Our target was S-adenosylmethionine decarboxylase from Bacteroidota, an enzyme of polyamine synthesis, or possibly one domain of it. The site was a patch of helix and neighbouring loops, approached by a 94-residue minibinder.

The target sequence: MSYIPGLHILAEIITEEQYLLEEFSSLKEYLNELVKRYELTEVGQVFHNFQPAGFTGVLCLTESHISIHTWPENHLLTLDIYLSNYQKQNDQKARDIFENLKIFFRAKSFNVQEIKR

The starting binder: SRELREAEELKAAYDKLRELKKALYQNRDDIEKAKELLPKTKKAAEEIKAALERFLRKYPNGPEYFLRKAMYMPVKSAMESLEEFKRKLEAAEQ

This is the structural model for those sequences.
Amino acid sequence: MSYIPGLHILAEIITEEQYLLEEFSSLKEYLNELVKRYELTEVGQVFHNFQPAGFTGVLCLTESHISIHTWPENHLLTLDIYLSNYQKQNDQKARDIFENLKIFFRAKSFNVQEIKR
Amino acid sequence: SRELREAEELKAAYDKLRELKKALYQNRDDIEKAKELLPKTKKAAEEIKAALERFLRKYPNGPEYFLRKAMYMPVKSAMESLEEFKRKLEAAEQ
Repeated sequence: MSYIPGLHILAEIITEEQYLLEEFSSLKEYLNELVKRYELTEVGQVFHNFQPAGFTGVLCLTESHISIHTWPENHLLTLDIYLSNYQKQNDQKARDIFENLKIFFRAKSFNVQEIKR
Repeated sequence: SRELREAEELKAAYDKLRELKKALYQNRDDIEKAKELLPKTKKAAEEIKAALERFLRKYPNGPEYFLRKAMYMPVKSAMESLEEFKRKLEAAEQ
């Protein structure tokens, strides 16, 4: 079977609710719920809070990843969602996860690129 | 409405905490400035926490409830980091 490109979503989200960008605990819980809901298989995760504010987080999945980095002073987070299409089509799942994260962060605006790779 | 005005006051109180914490960490190597800023920052954190708890109790079914409830963990996290900052400041004074 030949390699089938996966969908890589690259996004920047602006939110007025800066407190959502300052520490990772609520996002970590929400991502754990998304992993269950979308039947993803997690192999690891790393989260780190910066001082005075901001965080980085990466969720490693069997064939994919989700990463989030925040810039509270800029009302900004950057986001990567990459889901491989190994054994099943995951493109819509990746888009659905992006929609859920826009809701979580109360997105005021966003930029998004989709890349097959 | 009164709920919306009080929700805006919560955001303003949170912004005060954020600015004080930023100033504290920018001056973390200046012991005298940090000693000045730490109690102000802790007071701001305690005030927003109390105000948030009152808001959530007063408006449990209002349109702002879940958005304001999401402020709780950031405030709690800030209070925890300020306790760690206090310990480091006390160690530096000795």

Nothing here was measured: the structures were computed, and each gain or loss in binding was a prediction of how well that variant met the target.

At the outset, the binder's first helix reached target E17, Y19, E22, Q51, P52 and E73, while its third met E17, Y19, E23 and R106. Each candidate carried changes to the binder, made on the best version so far, which we'll call the working design.

We began with E9R/L67A, and what it produced was much weaker predicted binding. Binder position 9 had no steady contact either way. L67, however, had rested against target E17 and R106, and alanine kept only the backbone hydrogen bond to Y19. Binder R68 also lost its salt bridge to E17. The shortened side chain at 67 was the likelier culprit.

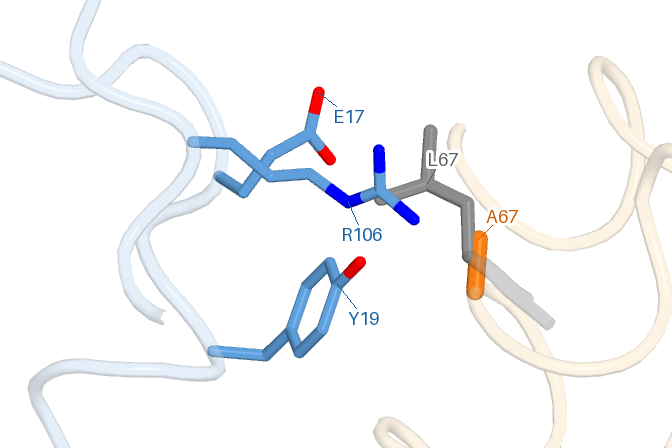
L67A beside target E17, Y19 and R106, with the old side chain gray, the new one orange and target residues blue. These views use one predicted model apiece and draw its polar contacts as dashes; the text goes by what most predictions agree on, which may be fewer bonds.

Relative to the working design, K22I/P74I strengthened the modelled association, and both changes were carried forward. Isoleucine at 22 gave up a salt bridge to target E73, while isoleucine at 74 lay against target Y19 and E23, as proline had. Binder M73 gained contact with target S25, and binder R18 bridged to E22, though binder K21 let go of Q51 and P52. Replacing proline may have steadied the helix while keeping a nonpolar surface against the tyrosine, but neither change was tried alone.

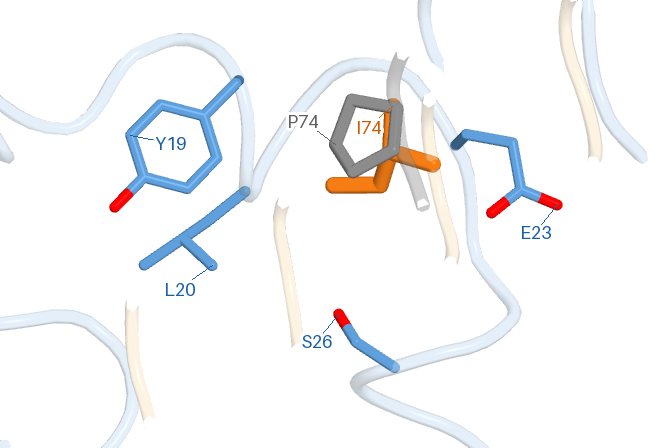
P74I with target Y19, L20, E23 and S26.

For Y25T/A70H, the predicted call was far worse. Histidine at 70 reached target L20, S26 and F104, where alanine had only grazed the first two. Threonine at 25 kept target P52 but lost Q51. Perhaps the missing ring cost more than the histidine supplied, or the histidine itself fitted poorly.

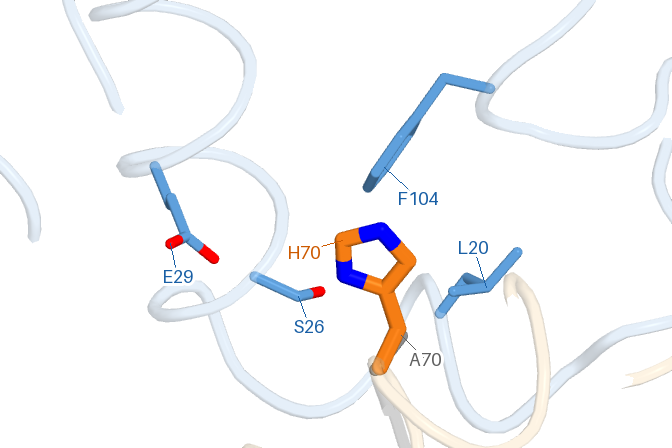
A70H with target L20, S26, E29 and F104.

A70K/I74T/S77D left the binder's predicted hold looser. Lysine at 70 spanned target L20, S26 and F104 and hydrogen bonded to the F104 backbone. Threonine at 74 kept isoleucine's partners and added a bond to the Y19 backbone. Aspartate at 77 bonded to target S25, but put a negative charge beside E23, where serine had offered a hydrogen bond. That repulsion plausibly outweighed the new bonds.

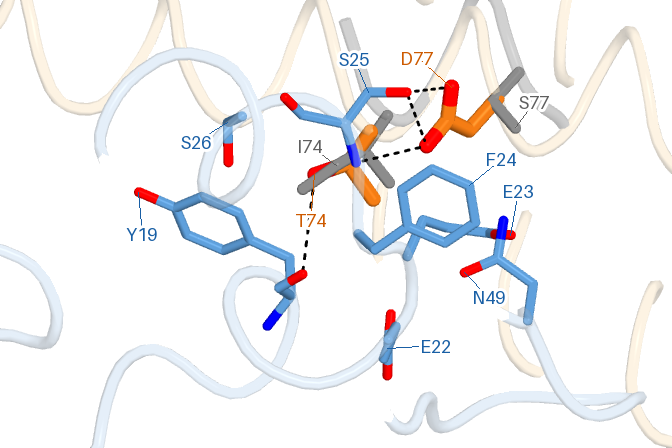
I74T and S77D among target Y19, E22, E23, F24, S25, S26 and N49.

Carrying L67Q/M73K, the binder was expected to bind worse than the working design. Leucine had leaned on target R106; glutamine added contact with E17 and hydrogen bonds to R106 and the backbones of Y19, I103 and F104. Lysine at 73 kept methionine's partners, target S25, S26 and E29. The contacts did not explain the loss, although polar groups must shed water to enter an interface, and new bonds may not repay that cost.

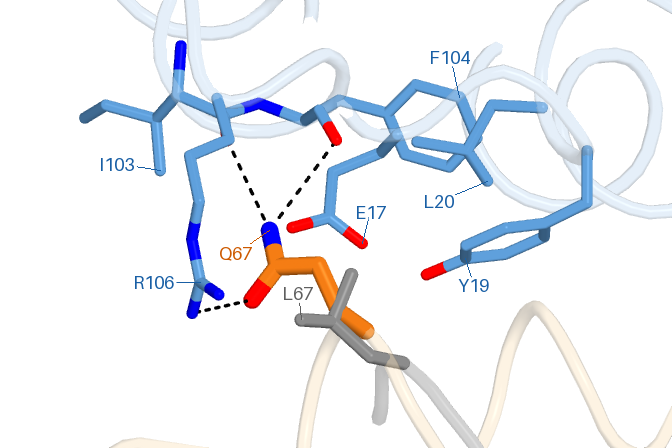
L67Q with target E17, Y19, L20, I103, F104 and R106.

What Y25R/M71V/S77V produced was far weaker predicted binding, with no placement on the target that could be trusted. Previously, binder Y25 had covered target Q51 and P52, M71 had met Y19, and S77 had bonded to E23. With all three altered and no reliable structure, the blame could not be divided.

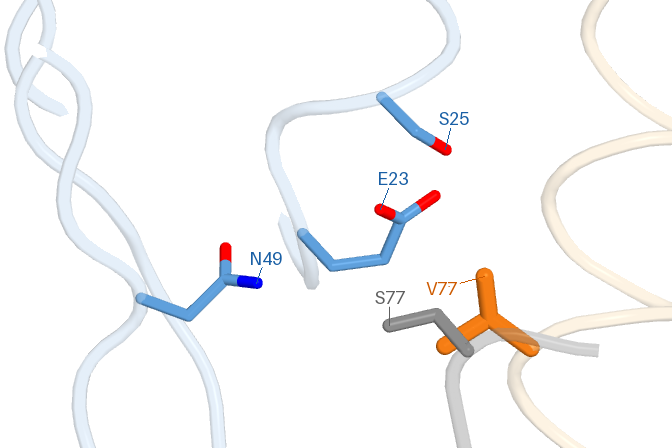
S77V with target E23, S25 and N49.

Against the working design, E19K/R68M/K86E weakened the computed association. Binder positions 19 and 86 stayed clear of the target. Arginine at 68 had hydrogen bonded to target Y19, which methionine merely brushed. That lost bond was the visible suspect, though the two charge reversals could have acted indirectly.

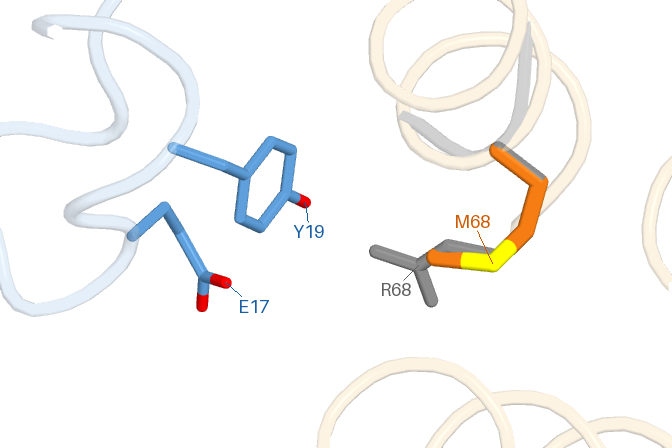
R68M with target E17 and Y19.

The prediction for Y14K/L67S came out far worse, and the binder's position became uncertain. Binder Y14 had lain against target Y19 and bonded to E22, while L67 had met R106. A lysine might seem a natural partner for glutamate, but giving up both an aromatic ring and a leucine probably removed too much packing surface.

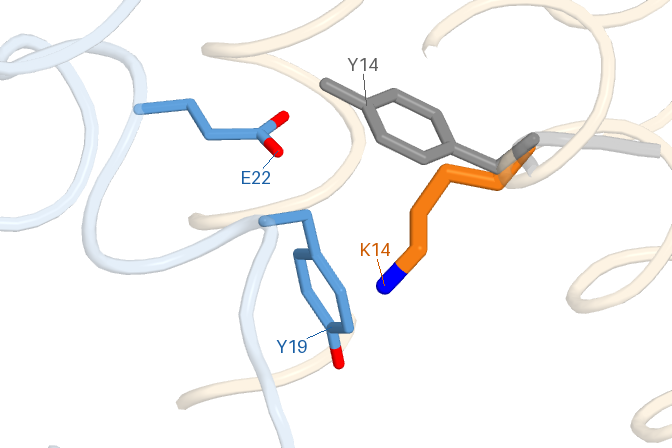
Y14K with target Y19 and E22, the variant laid onto the earlier design's pose.

Y25V/A70K left the modelled hold much looser, and the binder sat differently altogether. Position 25 moved from target Q51 and P52 to Y19, while position 70 left L20 and S26 for P52. This suggested that the tyrosine had helped set the binder's orientation, and it told us little about lysine in the original arrangement.

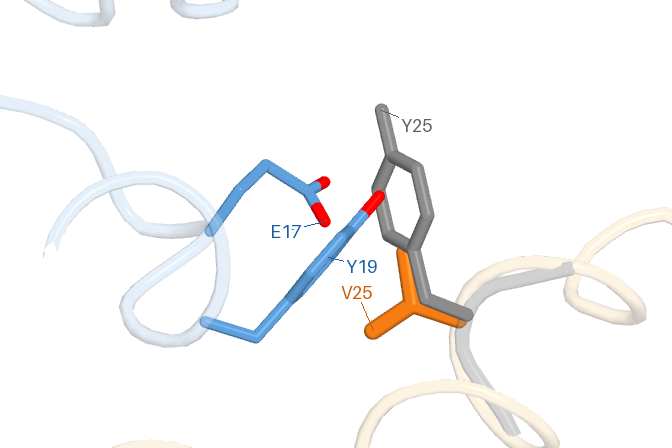
Y25V with target E17 and Y19, the old binder laid onto the new pose.

With Y25M/I74W, the binder was predicted to bind far worse. Methionine at 25 made no lasting contact in place of tyrosine's with target Q51 and P52. Tryptophan at 74 bonded to target E22 but abandoned isoleucine's packing against Y19 and E23, perhaps because it was too bulky to settle there.

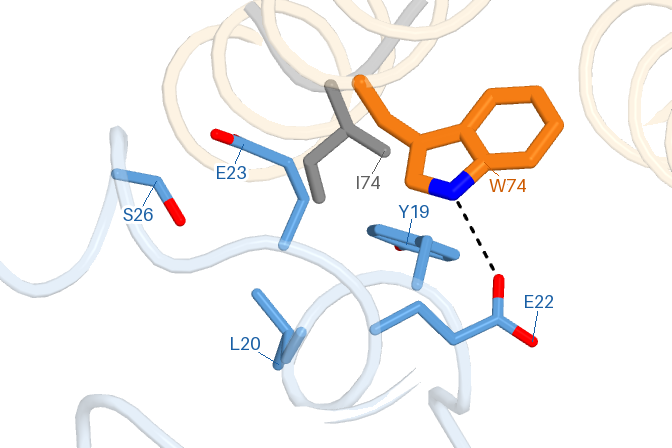
I74W with target Y19, L20, E22, E23 and S26.

What came of K21R/R68K/S77F was a large fall in predicted binding. Arginine at 21 bonded to the backbone of target P52, which lysine had only skimmed. But lysine at 68 lost the hydrogen bond to target Y19, so positive charge alone did not preserve it. Phenylalanine at 77 traded serine's bond to E23 for packing against E23 and N49, possibly crowding that spot.

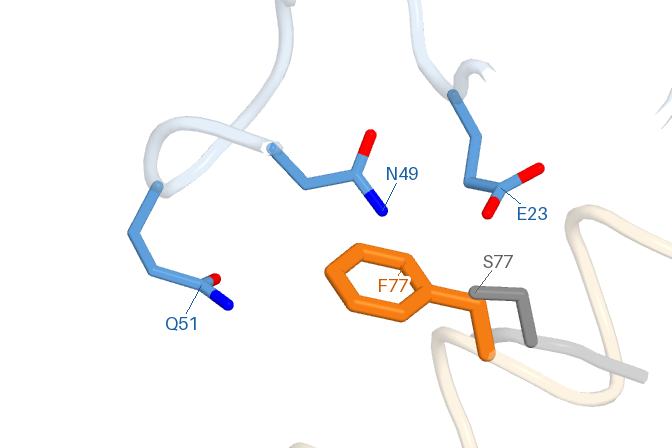
S77F with target E23, N49 and Q51.

Compared with the working design, A70K/S77G strengthened the predicted association, and the pair was kept. Lysine again filled the space alanine had left by target L20, S26 and F104, its long chain packing and its tip bonding to the F104 backbone. Glycine surrendered the bond to E23, but may have let the helix settle closer: binder I74 now reached L20, and S81 bonded to Q51. The same lysine had appeared in two losing candidates, so its neighbours evidently mattered.

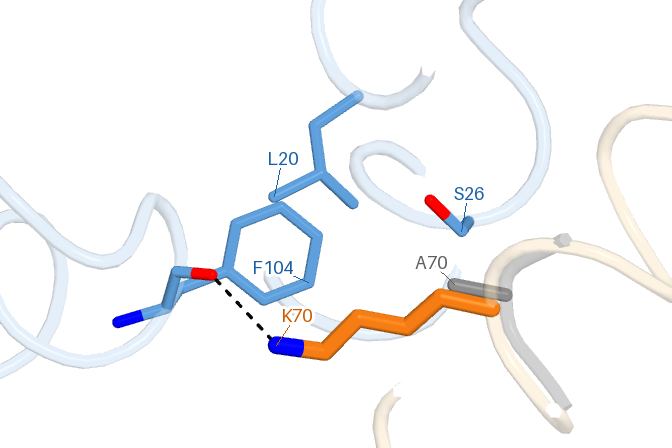
A70K with target L20, S26 and F104.

On Y14P/Y25F, the computed verdict was far worse, and the binder shifted. Proline at 14 still touched target Y19 but lost the hydrogen bond to E22. Phenylalanine at 25 still covered Q51 and P52 but had no hydroxyl to bond with Q51. Since proline can also distort a helix, we could not say how much that hydroxyl mattered.

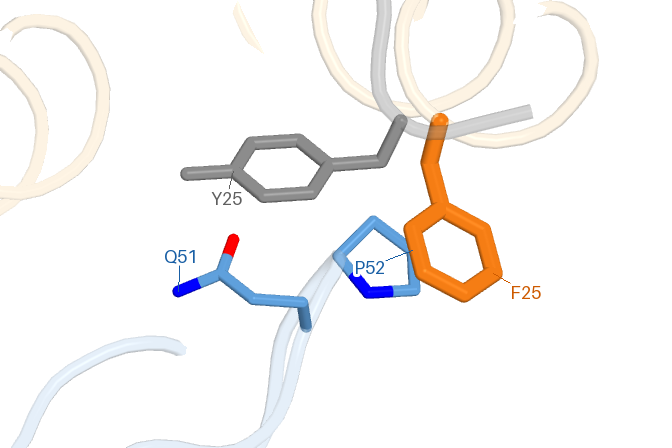
Y25F with target Q51 and P52.

E19A/F66E/A78K left the expected hold tighter, and all three changes joined the working design. Binder positions 19 and 66 had no steady target contact before or after. Alanine at 78 had scarcely reached target E23, whereas lysine lay along E22 and E23 and formed a salt bridge with E22. A long positive side chain suited this acidic pair and was the likeliest source of the gain, though it was not isolated.

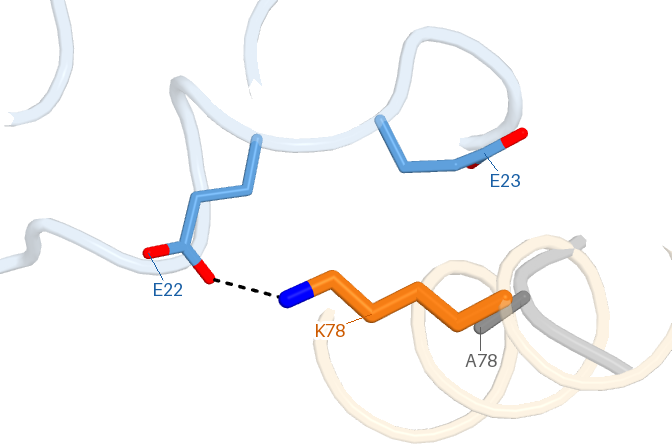
A78K with target E22 and E23.

Carrying Y14F/M73A, the binder bound worse in the prediction. Phenylalanine at 14 kept target Y19 but lost both the packing and the hydrogen bond with E22. Alanine at 73 retained only S26 from methionine's span of target S25, S26 and E29. Either loss could have accounted for the result.

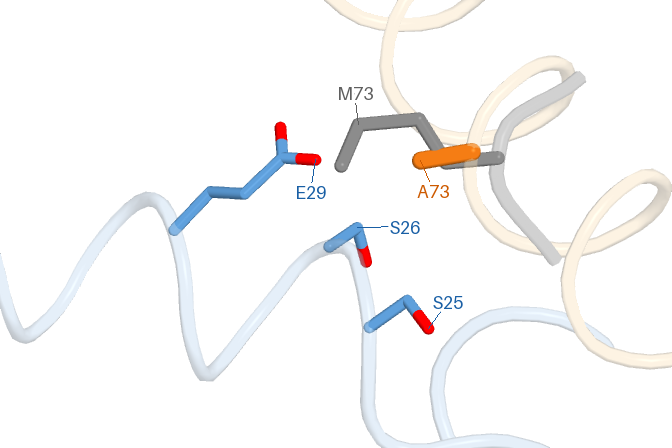
M73A with target S25, S26 and E29.

What K11R/R18N gave was much weaker modelled binding. Arginine at 11 formed salt bridges with target E16 and E17, where lysine had hardly touched E17. Asparagine at 18 kept a hydrogen bond to target Q18 but lost arginine's packing and its salt bridge to E22, and binder K21 and Y25 lost their bonds to Q51. New bridges at the edge apparently could not replace these more central contacts.

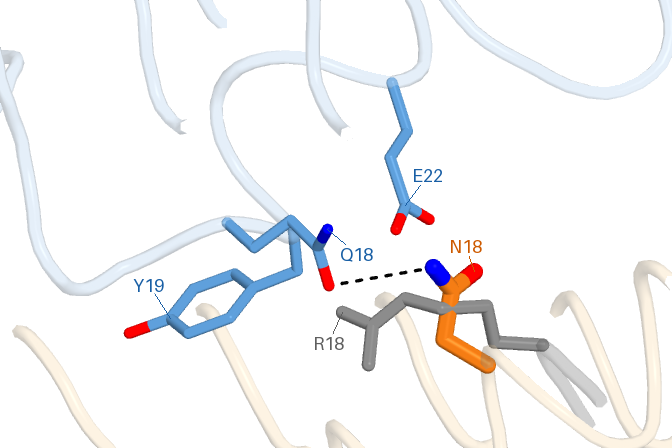
R18N with target Q18, Y19 and E22.

The best design overall therefore combined E19A/K22I/F66E/A70K/P74I/S77G/A78K. It was predicted to bind far better than the start, with a confidently modelled interface.

Its sequence: SRELREAEELKAAYDKLRALKIALYQNRDDIEKAKELLPKTKKAAEEIKAALERFLRKYPNGPEYELRKKMYMIVKGKMESLEEFKRKLEAAEQ

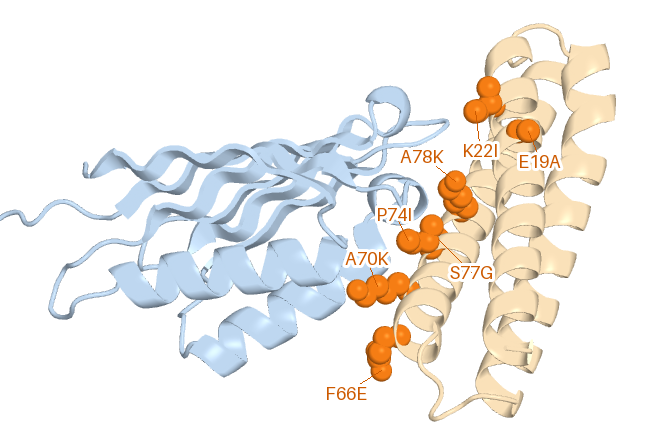
The whole final complex, target pale blue and binder pale orange, with side chains that differ from the start as orange spheres.

So what did this target want from a binder? The predictions favored surrounding target Y19 with binder Y14, M71 and I74, plus a hydrogen bond from R68. They favored answering target E22 with the Y14 hydroxyl and long positive side chains at 18 and 78. At target Q51 and P52, they favored tyrosine at 25, supported by binder K21, I22 and S81. Along the third helix, they preferred leucine at 67 against target R106, lysine at 70 reaching F104, and methionine at 73 across S25, S26 and E29, with glycine at 77 accompanying that lysine.

Because changes always came in groups, the warnings were inferences too. The predictions disfavored replacing either tyrosine, shortening 18, 68 or 73, making 67 small or polar, putting bulk at 74 or 77, and placing an acid beside target E23. Extra polar contacts tended not to rescue a candidate that had given up these features.